Designing an antibody against a Micrococcales anti-sigma factor antagonist

The starting design was an antibody Fv that sat against a mostly helical face of an anti-sigma factor antagonist from Micrococcales. All structures and outcomes described here were computed, and none was measured in an experiment.

Target sequence, possibly one domain of the protein: MNLDVSTREVGDVTVVAIAGEVDVFSAPALRDEMNRVIAEGRTRLVADLTDVPFLDSTGLGVLVGRLKAVRQQQGELRLVIASDRLLRNFSITGLDKVFRIYPTADKALADLS

Starting design: VH: EVQLVESGGGLVQPGGSLRLSCAASEFPFEIYRLSWVRQAPGKGLEWVSVIDPLDEADYADSVKGRFTISRDSSKNTLYLQMNSLRAEDTAVYYCARLAGYDFFDYWGQGTLVTVSS VL: DIQMTQPPSPLFASVGDRVTITCRASQSISNLLAWYQQKPGKAPKLLIYKASRLLSGVPSRFSGSGSETEFTLTISSLQPDDFATYYCQQSLEFPLTFGQGTKVEIK

Backbone model:
């Protein structure tokens, strides 16, 4: 599994930085880390996918599940995606109408503050 | 290949109720929007309802307040609860997957609902 | 709501004919239009989306054109398998709406 998931705090926002491929084998690690952050009461989230070269349907499902989880706690989850290939995965499924997607972490954070 | 199989159609009296099911397979059910689209005998297609991955739903005005779309991701099944049925609800009901750009890329074979006294 | 209008059915044609089916929207829908083929007793099948994008596996004799309010589905050389009803659908906004269908019948 070549997935690295790390977190950093910017004010009351938690940025979850993801690096590596997200597939059926690595998606549980992403889910578990985001679950941990949400269980700590951190529900204003930015998932930064800038360093994700590949995201399959399992990875998309994790992101949908985490969006549902934070919305149940009146939180929010925003995505940072710079890659046209990844953006296409969202547009093909229609998930670009479900998620708020930003080209950079700075833009996602500015809109939250 | 994507499969959508509808069931639950039949003959029902005006004012009655019926629940349709759509068993989905061969695609990641929980990340797609899903719809019901109906076709009255010898007539054209009419969009009925849609549900998204957040379980948020929308309805055609003709069925709003009478029909409820829902889903169970653990069973990969979409539902349409139809209440206060009217003769004009008589149609073949299709389960369809809604792709990005809001077109229907996969359809089931349909289930017939007949509302007649 | 956006109304979609197709010409009166049926449209009679022979194998080998160039067949053109039109679809008019009651307001501009940009290129957000899909075409479906439906045969008796079968579900609709998507042919074209975004006015002109052919779905993978659809024969190249099918093409779509148009924008804004006027759209056209063209079958360059009609084959026996193409006798069916064709529906357009606008995908700009809900409620998603379909044309009444144009049935292509053997002359």
């Amino acid at each position: 599994m070549n997935l690295d998931v790390s977190t950093r705090e910017v004010g009351d926002v938690t940025v979850v930085a993801i690096a590596g491929e997200v597939d059926v084998f690595s998606a549980p690690a992403l889910r578990d880390e985001m679950n941990r952050v949400i269980a700590e009461g951190r529900t204003r989230l930015v998932a930064d996918l800038t360093d994700v070269p590949f995201l399959d349907s399992t990875g998309l499902g994790v992101l949908v599940g985490r969006l549902k989880a934070v919305r149940q706690q009146q939180g929010e989850l925003r995505l940072v995606i710079a890659s046209d290939r990844l953006l296409r995965n969202f547009s093909i499924t229609g998930l670009d109408k479900v998620f708020r997607i930003y080209p950079t972490a700075d833009k996602a954070l500015a809109d939250l503050s | 290949e994507v499969q959508l199989v509808e069931s639950g159609g039949g003959l029902v009296q005006p004012g009655g109720s019926l629940r349709l099911s759509c068993a989905a397979s061969e695609f990641p059910f929980e990340i797609y929007r899903l719809s019901w689209v109906r076709q009255a005998p010898g007539k054209g297609l009419e969009w009925v309802s849609v549900i998204d991955p957040l379980d948020e739903a929308d309805y055609a005005d003709s069925v709003k307040g009478r029909f409820t779309i829902s889903r169970d991701s653990s069973k990969n099944t979409l539902y349409l609860q139809m209440n206060s049925l009217r003769a004009e609800d008589t149609a073949v009901y299709y389960c369809a997957r809604l792709a990005g750009y809001d077109f229907f890329d996969y359809w089931g074979q349909g289930t017939l609902v007949t509302v007649s006294s | 709501d956006i109304q979609m209008t197709q010409p009166p059915s049926p449209l009679f044609a022979s194998v080998g004919d160039r067949v053109t089916i039109t679809c008019r929207a009651s307001q501009s829908i940009s290129n957000l239009l899909a075409w479906y083929q439906q045969k008796p007793g079968k579900a609709p099948k998507l042919l074209i989306y975004k006015a002109s994008r052919l779905l993978s596996g659809v024969p190249s004799r099918f093409s779509g054109s148009g924008s804004e309010t006027e759209f056209t589905l063209t079958i360059s050389s009609l084959q026996p398998d193409d006798f069916a009803t064709y529906y357009c659908q606008q995908s700009l906004e809900f409620p998603l709406t379909f044309g009444q269908g144009t049935k292509v019948e053997i002359k």

Numbering runs sequentially along each chain, without an antibody numbering scheme. Antibody residues are labelled heavy or light, and residues without a chain label belong to the target.

In CDR-H1, heavy P28, heavy I31 and heavy Y32 rested against the target's S57, L60 and T93, respectively. In CDR-H2, heavy L54 lay against L67, K68 and V98, while heavy D55 and heavy E56 formed salt bridges with K68 and R71. In CDR-H3, heavy G100 made a backbone-to-backbone hydrogen bond with I92, and heavy D102 paired with K97. Positive charges also met, with heavy R33 near K97 and the framework residue heavy R71 near K68.

1. The first variant changed heavy L to I at position 54 and heavy Y to S at position 101, for a predicted gain. Isoleucine kept leucine's contacts with L67, K68 and V98. The tyrosine had only grazed S91 and K97, and serine still grazed K97. Heavy P53 newly settled against V64 and L95, so a snugger hydrophobic fit of CDR-H2 may have helped, though neither mutation was tested alone. Both were carried forward.

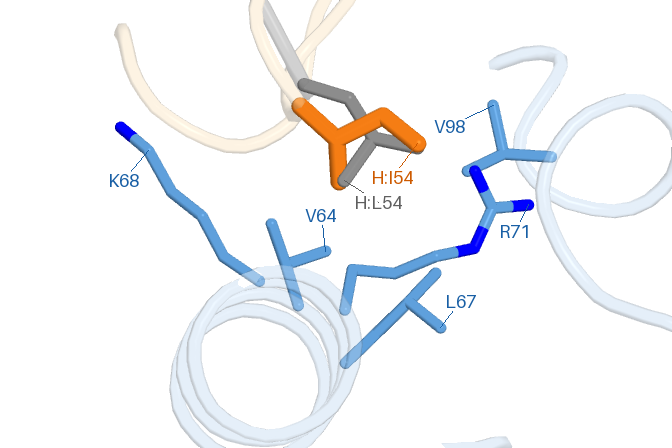
Heavy L to I at position 54 beside target V64, L67, K68, R71 and V98, with the old side chain in gray, the new one in orange and target residues in blue. Here and below, any dashes link polar atoms that lie close in one sampled model; the discussion ignores those that don't recur across predictions.

2. Light L to Q at position 55 was predicted to bind more tightly than the best design so far. Neither side chain at this CDR-L2 position made lasting contact with the target. Heavy I54 gained a contact with R71, but any effect of the mutation was presumably indirect. The glutamine was kept.

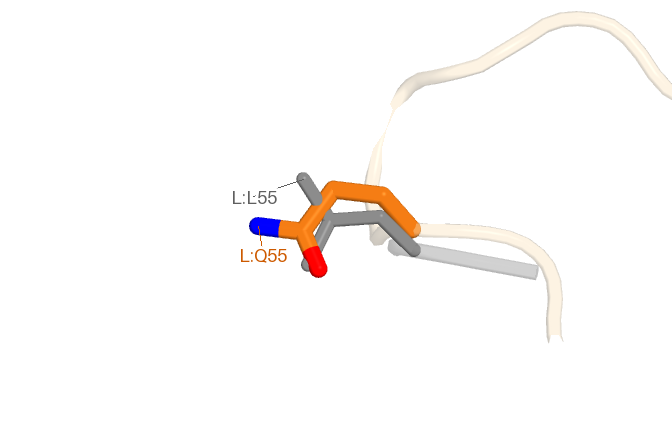
Light L to Q at position 55, with no target residue near enough to draw.

3. Changing heavy D to G at position 55, A to G at position 99 and F to E at position 103 brought a predicted gain. Position 99 still just brushed I92, and position 103 stayed off the target. The salt bridge from position 55 to K68 disappeared, as did the contacts of heavy P53 with L95 and heavy I54 with R71. However, heavy R71 no longer sat near K68, and relief of that repulsion may have offset the losses. This variant became the best design so far.

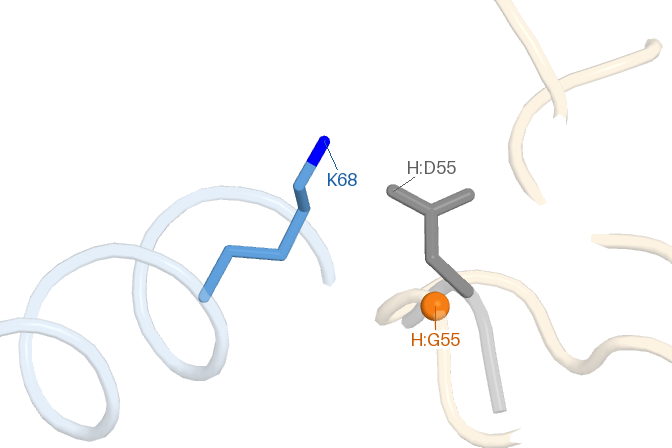
Heavy D to G at position 55, next to target K68.

4. Heavy I to L at position 54, G to A at position 99 and G to S at position 100 produced a large predicted loss. Leucine and alanine touched the same residues as their predecessors. Serine kept the glycine's backbone hydrogen bonds to I92 and K97, and pressed against S91 and I92. The other mutations merely restored starting residues, so crowding at position 100 was a plausible, unproven cause. None was kept.

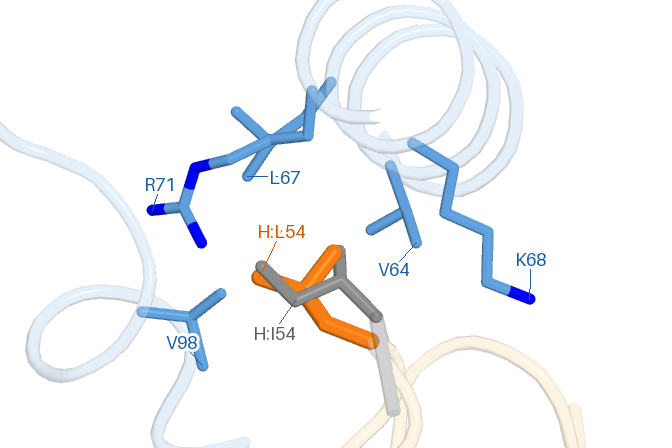
Heavy I to L at position 54, among target V64, L67, K68, R71 and V98.

5. With heavy G to D at position 99 and D to G at position 102, the antibody was predicted to bind more weakly. The new aspartate only skimmed I92, while the glycine gave up the salt bridge to K97. Heavy P53 regained L95, but a charge shifted along the loop apparently could not replace one placed beside the lysine. The variant was dropped.

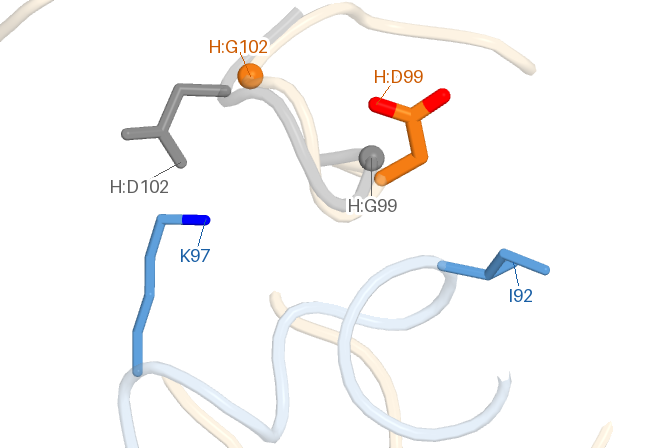
Heavy G to D at position 99 and D to G at position 102, with target I92 and K97.

6. Heavy I to V at position 31, L to Y at position 98 and G to E at position 99 gave a large predicted loss and were discarded. The shorter valine held L60 but traded isoleucine's contact with S57 for L95. Tyrosine lost leucine's faint touch on T93, and glutamate merely grazed I92. Altered packing of CDR-H1 may have contributed, but the effects could not be separated.

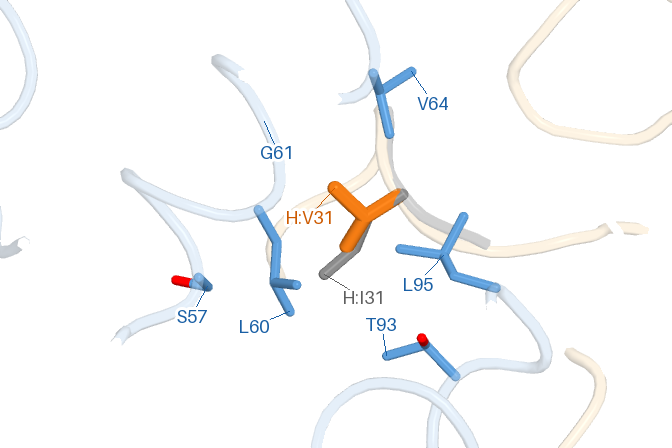
Heavy I to V at position 31, near target S57, L60 and L95.

7. A variant with heavy G to S at position 99, G to D at position 100 and S to Y at position 101 was predicted to bind far more weakly. This stretch had hydrogen bonded to I92 and K97 through heavy G100. The new complex could not be placed reliably, leaving no contacts to interpret, and the best design so far stood.

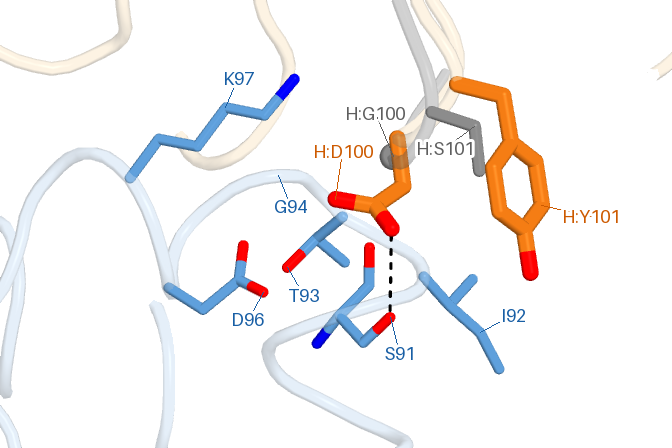
Heavy G to D at position 100 and S to Y at position 101, with target S91, I92 and K97.

8. Heavy R to K at position 33 and G to S at position 100 led to a large predicted loss. Unlike arginine, lysine stayed clear of K97. Serine leaned on I92 and kept the hydrogen bond to K97, but the backbone bond to I92 was gone. Heavy D102 lost its salt bridge, heavy I54 lost V98, and heavy I31 moved from S57 to L95. Such scattered changes suggested a shift of the whole interface, and neither mutation was retained.

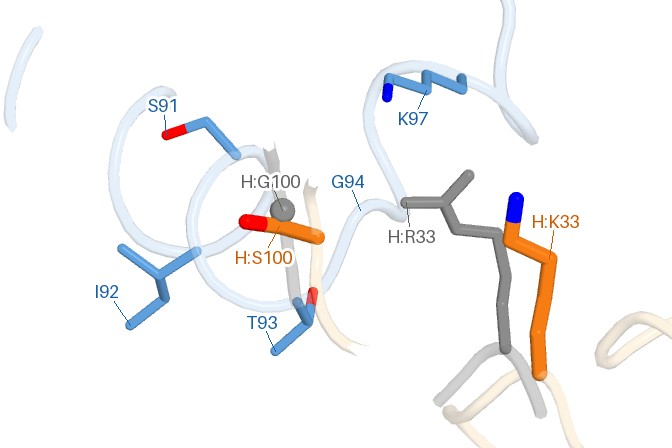
Heavy G to S at position 100 and R to K at position 33, facing target S91, I92 and K97.

9. On its own, heavy R to P at position 33 was predicted to bind much more weakly. It removed the positive charge near K97 and left only a glancing contact with T93. Less repulsion would ordinarily help, so the contacts did not explain the result. Arginine may have supported the neighboring loops, or proline may have strained the backbone. The arginine stayed.

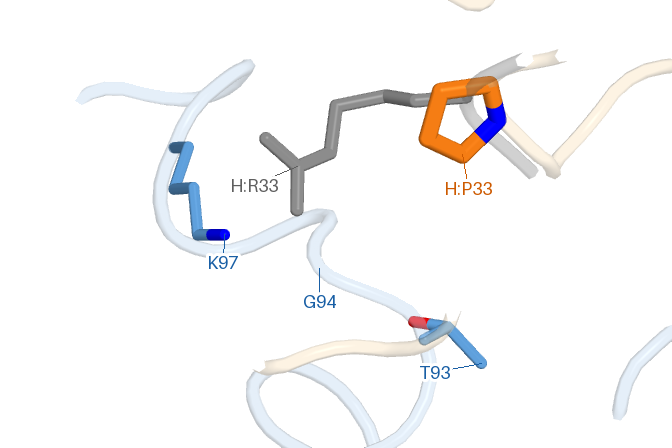
Heavy R to P at position 33, with target T93, G94 and K97.

10. Combining heavy R to Y at position 33, G to K at position 99 and S to D at position 101 caused a large predicted loss. Tyrosine lay against G94 and V98 and hydrogen bonded to the G94 backbone. Aspartate formed a salt bridge with K97, lysine only brushed I92, and heavy P53 reached L95. Against these additions, heavy G100 lost its hydrogen bond to K97. Extra contacts apparently did not make a better fit, and the variant was set aside.

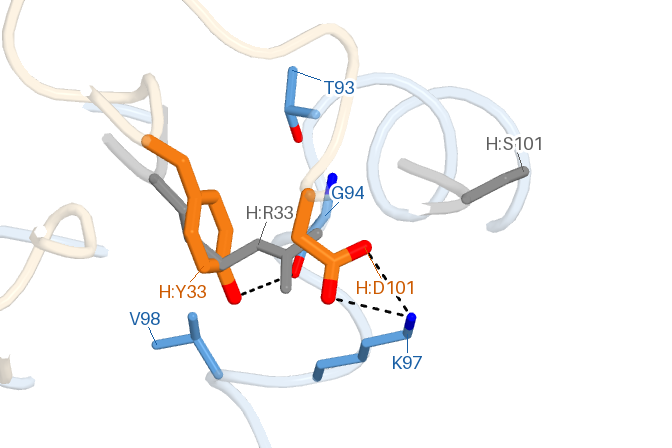
Heavy R to Y at position 33 and S to D at position 101, near target G94, K97 and V98.

11. Heavy R to H at position 33, S to I at position 101 and D to E at position 102 also ended in a large predicted loss. The old residues had all been near K97, whereas none of the new ones held any contact with the target. Even glutamate, with the same charge as aspartate, formed no salt bridge, suggesting that placement mattered as well as charge. Nothing was carried forward.

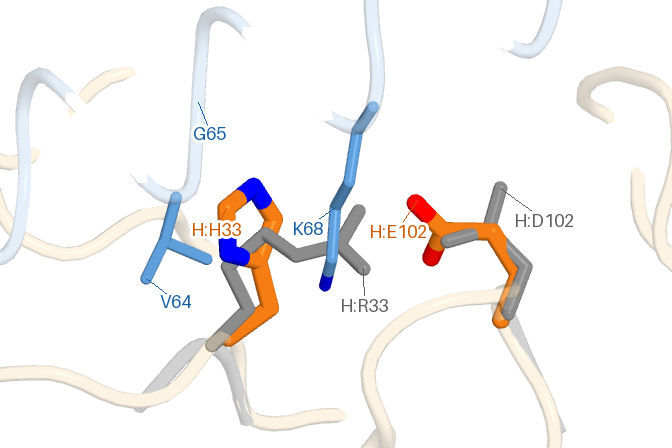
Heavy R to H at position 33 and D to E at position 102, with the old binder overlaid on the new pose beside target V64, G65 and K68.

12. The single mutation heavy I to A at position 31 was predicted to weaken binding greatly. Isoleucine had rested on S57 and L60, while alanine made only faint contact with T93 and L95. A methyl group was probably too small to cover this partly hydrophobic helix surface. Isoleucine was retained.

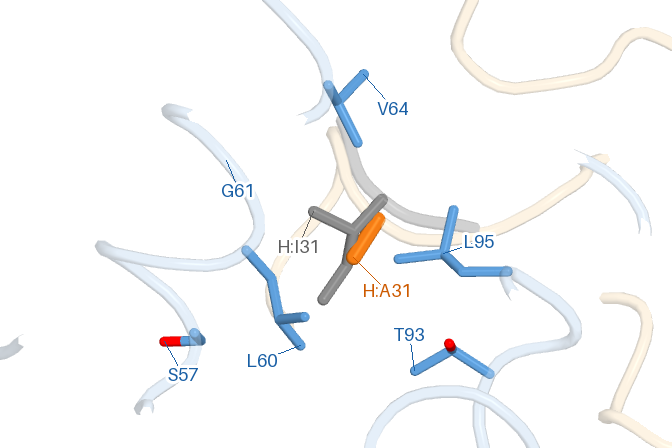
Heavy I to A at position 31, with target S57, L60, T93 and L95.

13. Heavy G to D at position 100, made alone, gave a large predicted loss. Aspartate pressed on S91 and kept the backbone bond to K97, but the bond to I92 vanished. Heavy I54 also lost K68, and heavy I31 picked up L95. Glycine has no side chain and can adopt unusual backbone angles, either of which could have let the loop approach so closely. It stayed in place.

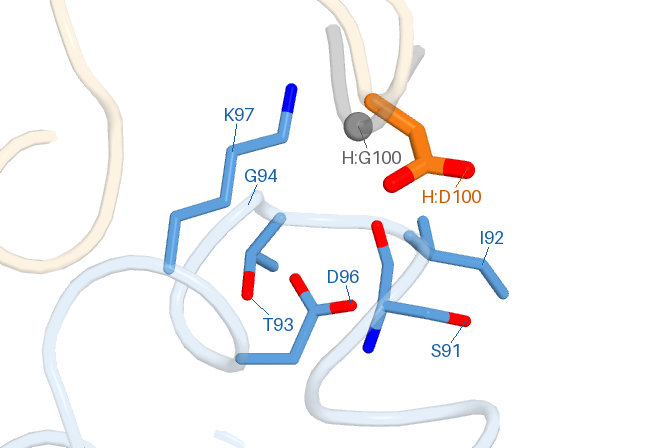
Heavy G to D at position 100, beside target S91, I92 and K97.

14. The variant carrying heavy P to M at position 53 and G to Y at position 100 was predicted to bind far more weakly. Proline had sat against V64, and glycine against the I92 backbone. No dependable binding arrangement emerged, so a clash from the larger side chains remained a guess. Both mutations were dropped.

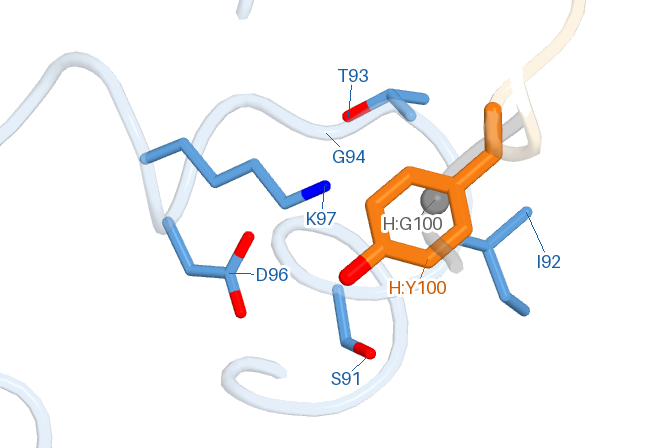
Heavy G to Y at position 100, with target S91, I92 and K97.

15. A large predicted loss followed heavy P to R at position 53 and L to F at position 98. The original residues had contacted V64 and, lightly, T93. The variant's position on the target was too uncertain to read. A long, charged arginine might suit the hydrophobic surface around V64 poorly, but it was not tested alone. The best design so far was unchanged.

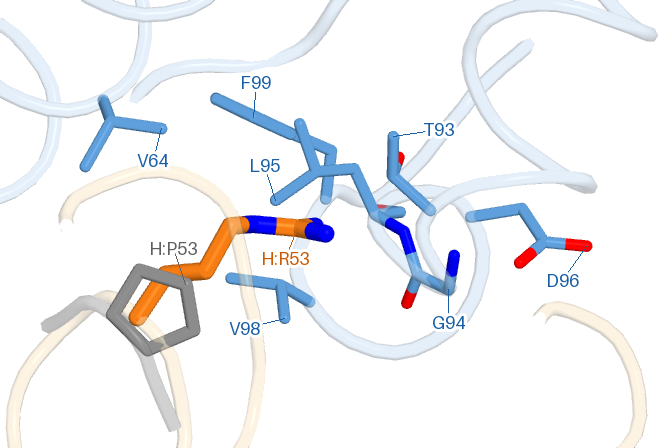
Heavy P to R at position 53, with the variant overlaid on the earlier design's pose near target V64, L95 and V98.

16. Heavy P to V at position 28, D to Q at position 52 and G to A at position 100 were together predicted to bind much more weakly. Valine kept the contact with S57, but glutamine lost aspartate's contact with V98. Alanine touched I92 without the backbone bond, keeping the one to K97. V98 passed from heavy I54 to heavy P53, and heavy I31 gained L95. Even a methyl group at position 100 may have displaced the loop, and the variant was discarded.

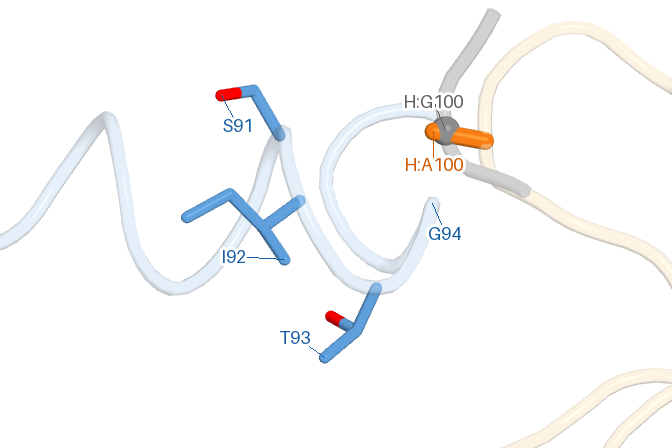
Heavy G to A at position 100, next to target S91, I92, T93 and G94.

17. Heavy Y to D at position 32 was enough for a large predicted loss. The aromatic ring had rested on T93, whereas the short, charged aspartate made no lasting target contact. Heavy I31 lost S57 and heavy I54 lost V98, suggesting that the tyrosine also helped seat its neighbors. It was retained.

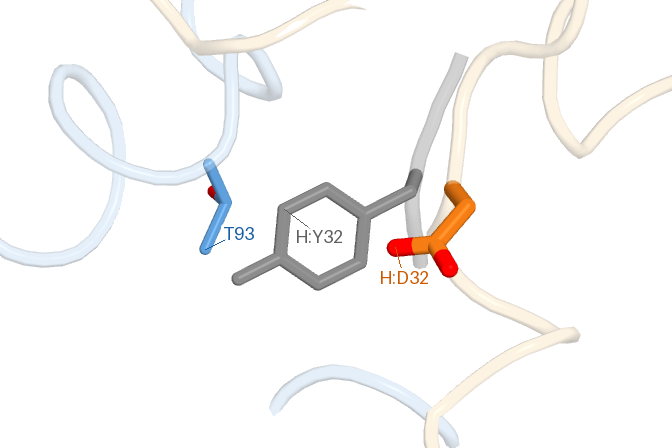
Heavy Y to D at position 32, beside target T93.

18. Pairing heavy R to K at position 33 with G to A at position 100 resulted in a large predicted loss. Lysine again sat away from K97, and alanine kept the backbone bond to K97 but not to I92. Heavy I31 exchanged S57 for L95, heavy Y32 left T93, heavy I54 left V98, and heavy E30 met G61. The antibody seemed to have slipped along the surface, and these mutations were not kept.

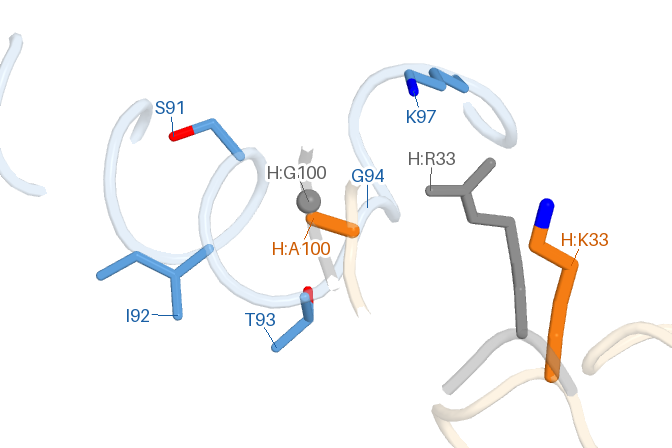
Heavy G to A at position 100 and R to K at position 33, with target S91, I92 and K97.

The best design overall was variant 3, which had a confidently modelled interface and a large predicted gain over the start. It carried heavy I54, G55, G99, S101 and E103, along with light Q55.

Final design: VH: EVQLVESGGGLVQPGGSLRLSCAASEFPFEIYRLSWVRQAPGKGLEWVSVIDPIGEADYADSVKGRFTISRDSSKNTLYLQMNSLRAEDTAVYYCARLGGSDEFDYWGQGTLVTVSS VL: DIQMTQPPSPLFASVGDRVTITCRASQSISNLLAWYQQKPGKAPKLLIYKASRLQSGVPSRFSGSGSETEFTLTISSLQPDDFATYYCQQSLEFPLTFGQGTKVEIK

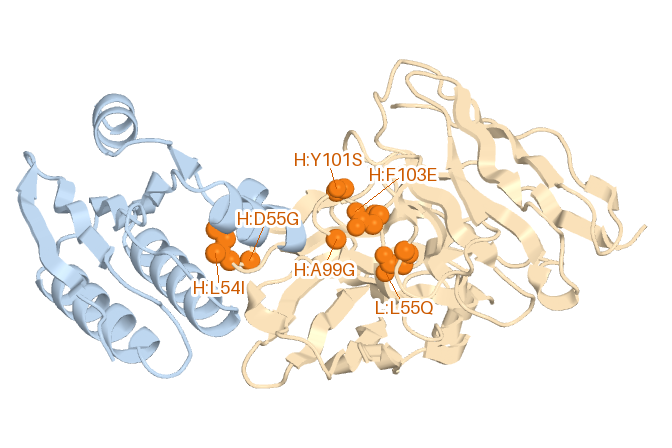
The final complex, with the target in pale blue, the antibody in pale orange and side chains that differ from the start as orange spheres.

The predictions favored a binder that covered the target's helices with hydrophobic side chains and brought bare backbone close to I92. That meant heavy I31 against S57 and L60, the ring of heavy Y32 on T93, and heavy I54 against L67, K68 and V98. Heavy P28, heavy D52 and heavy P53 completed the packing on S57, V98 and V64. At heavy position 100 they favored glycine, hydrogen bonded to I92 and K97, since every variant with a side chain there was a large predicted loss.

They also favored acidic residues in particular places, with heavy D102 facing K97 and heavy E56 facing R71, although the latter was never varied. The salt bridge to K68 appeared dispensable. Heavy R33 was preferred despite its nearness to K97, though only its proline replacement was tested alone. On this evidence, the changes to avoid were shrinking heavy I31, swapping heavy Y32 for a small acid, replacing heavy R33 just to relieve a charge clash, and adding contacts at the expense of the backbone bonds from heavy G100.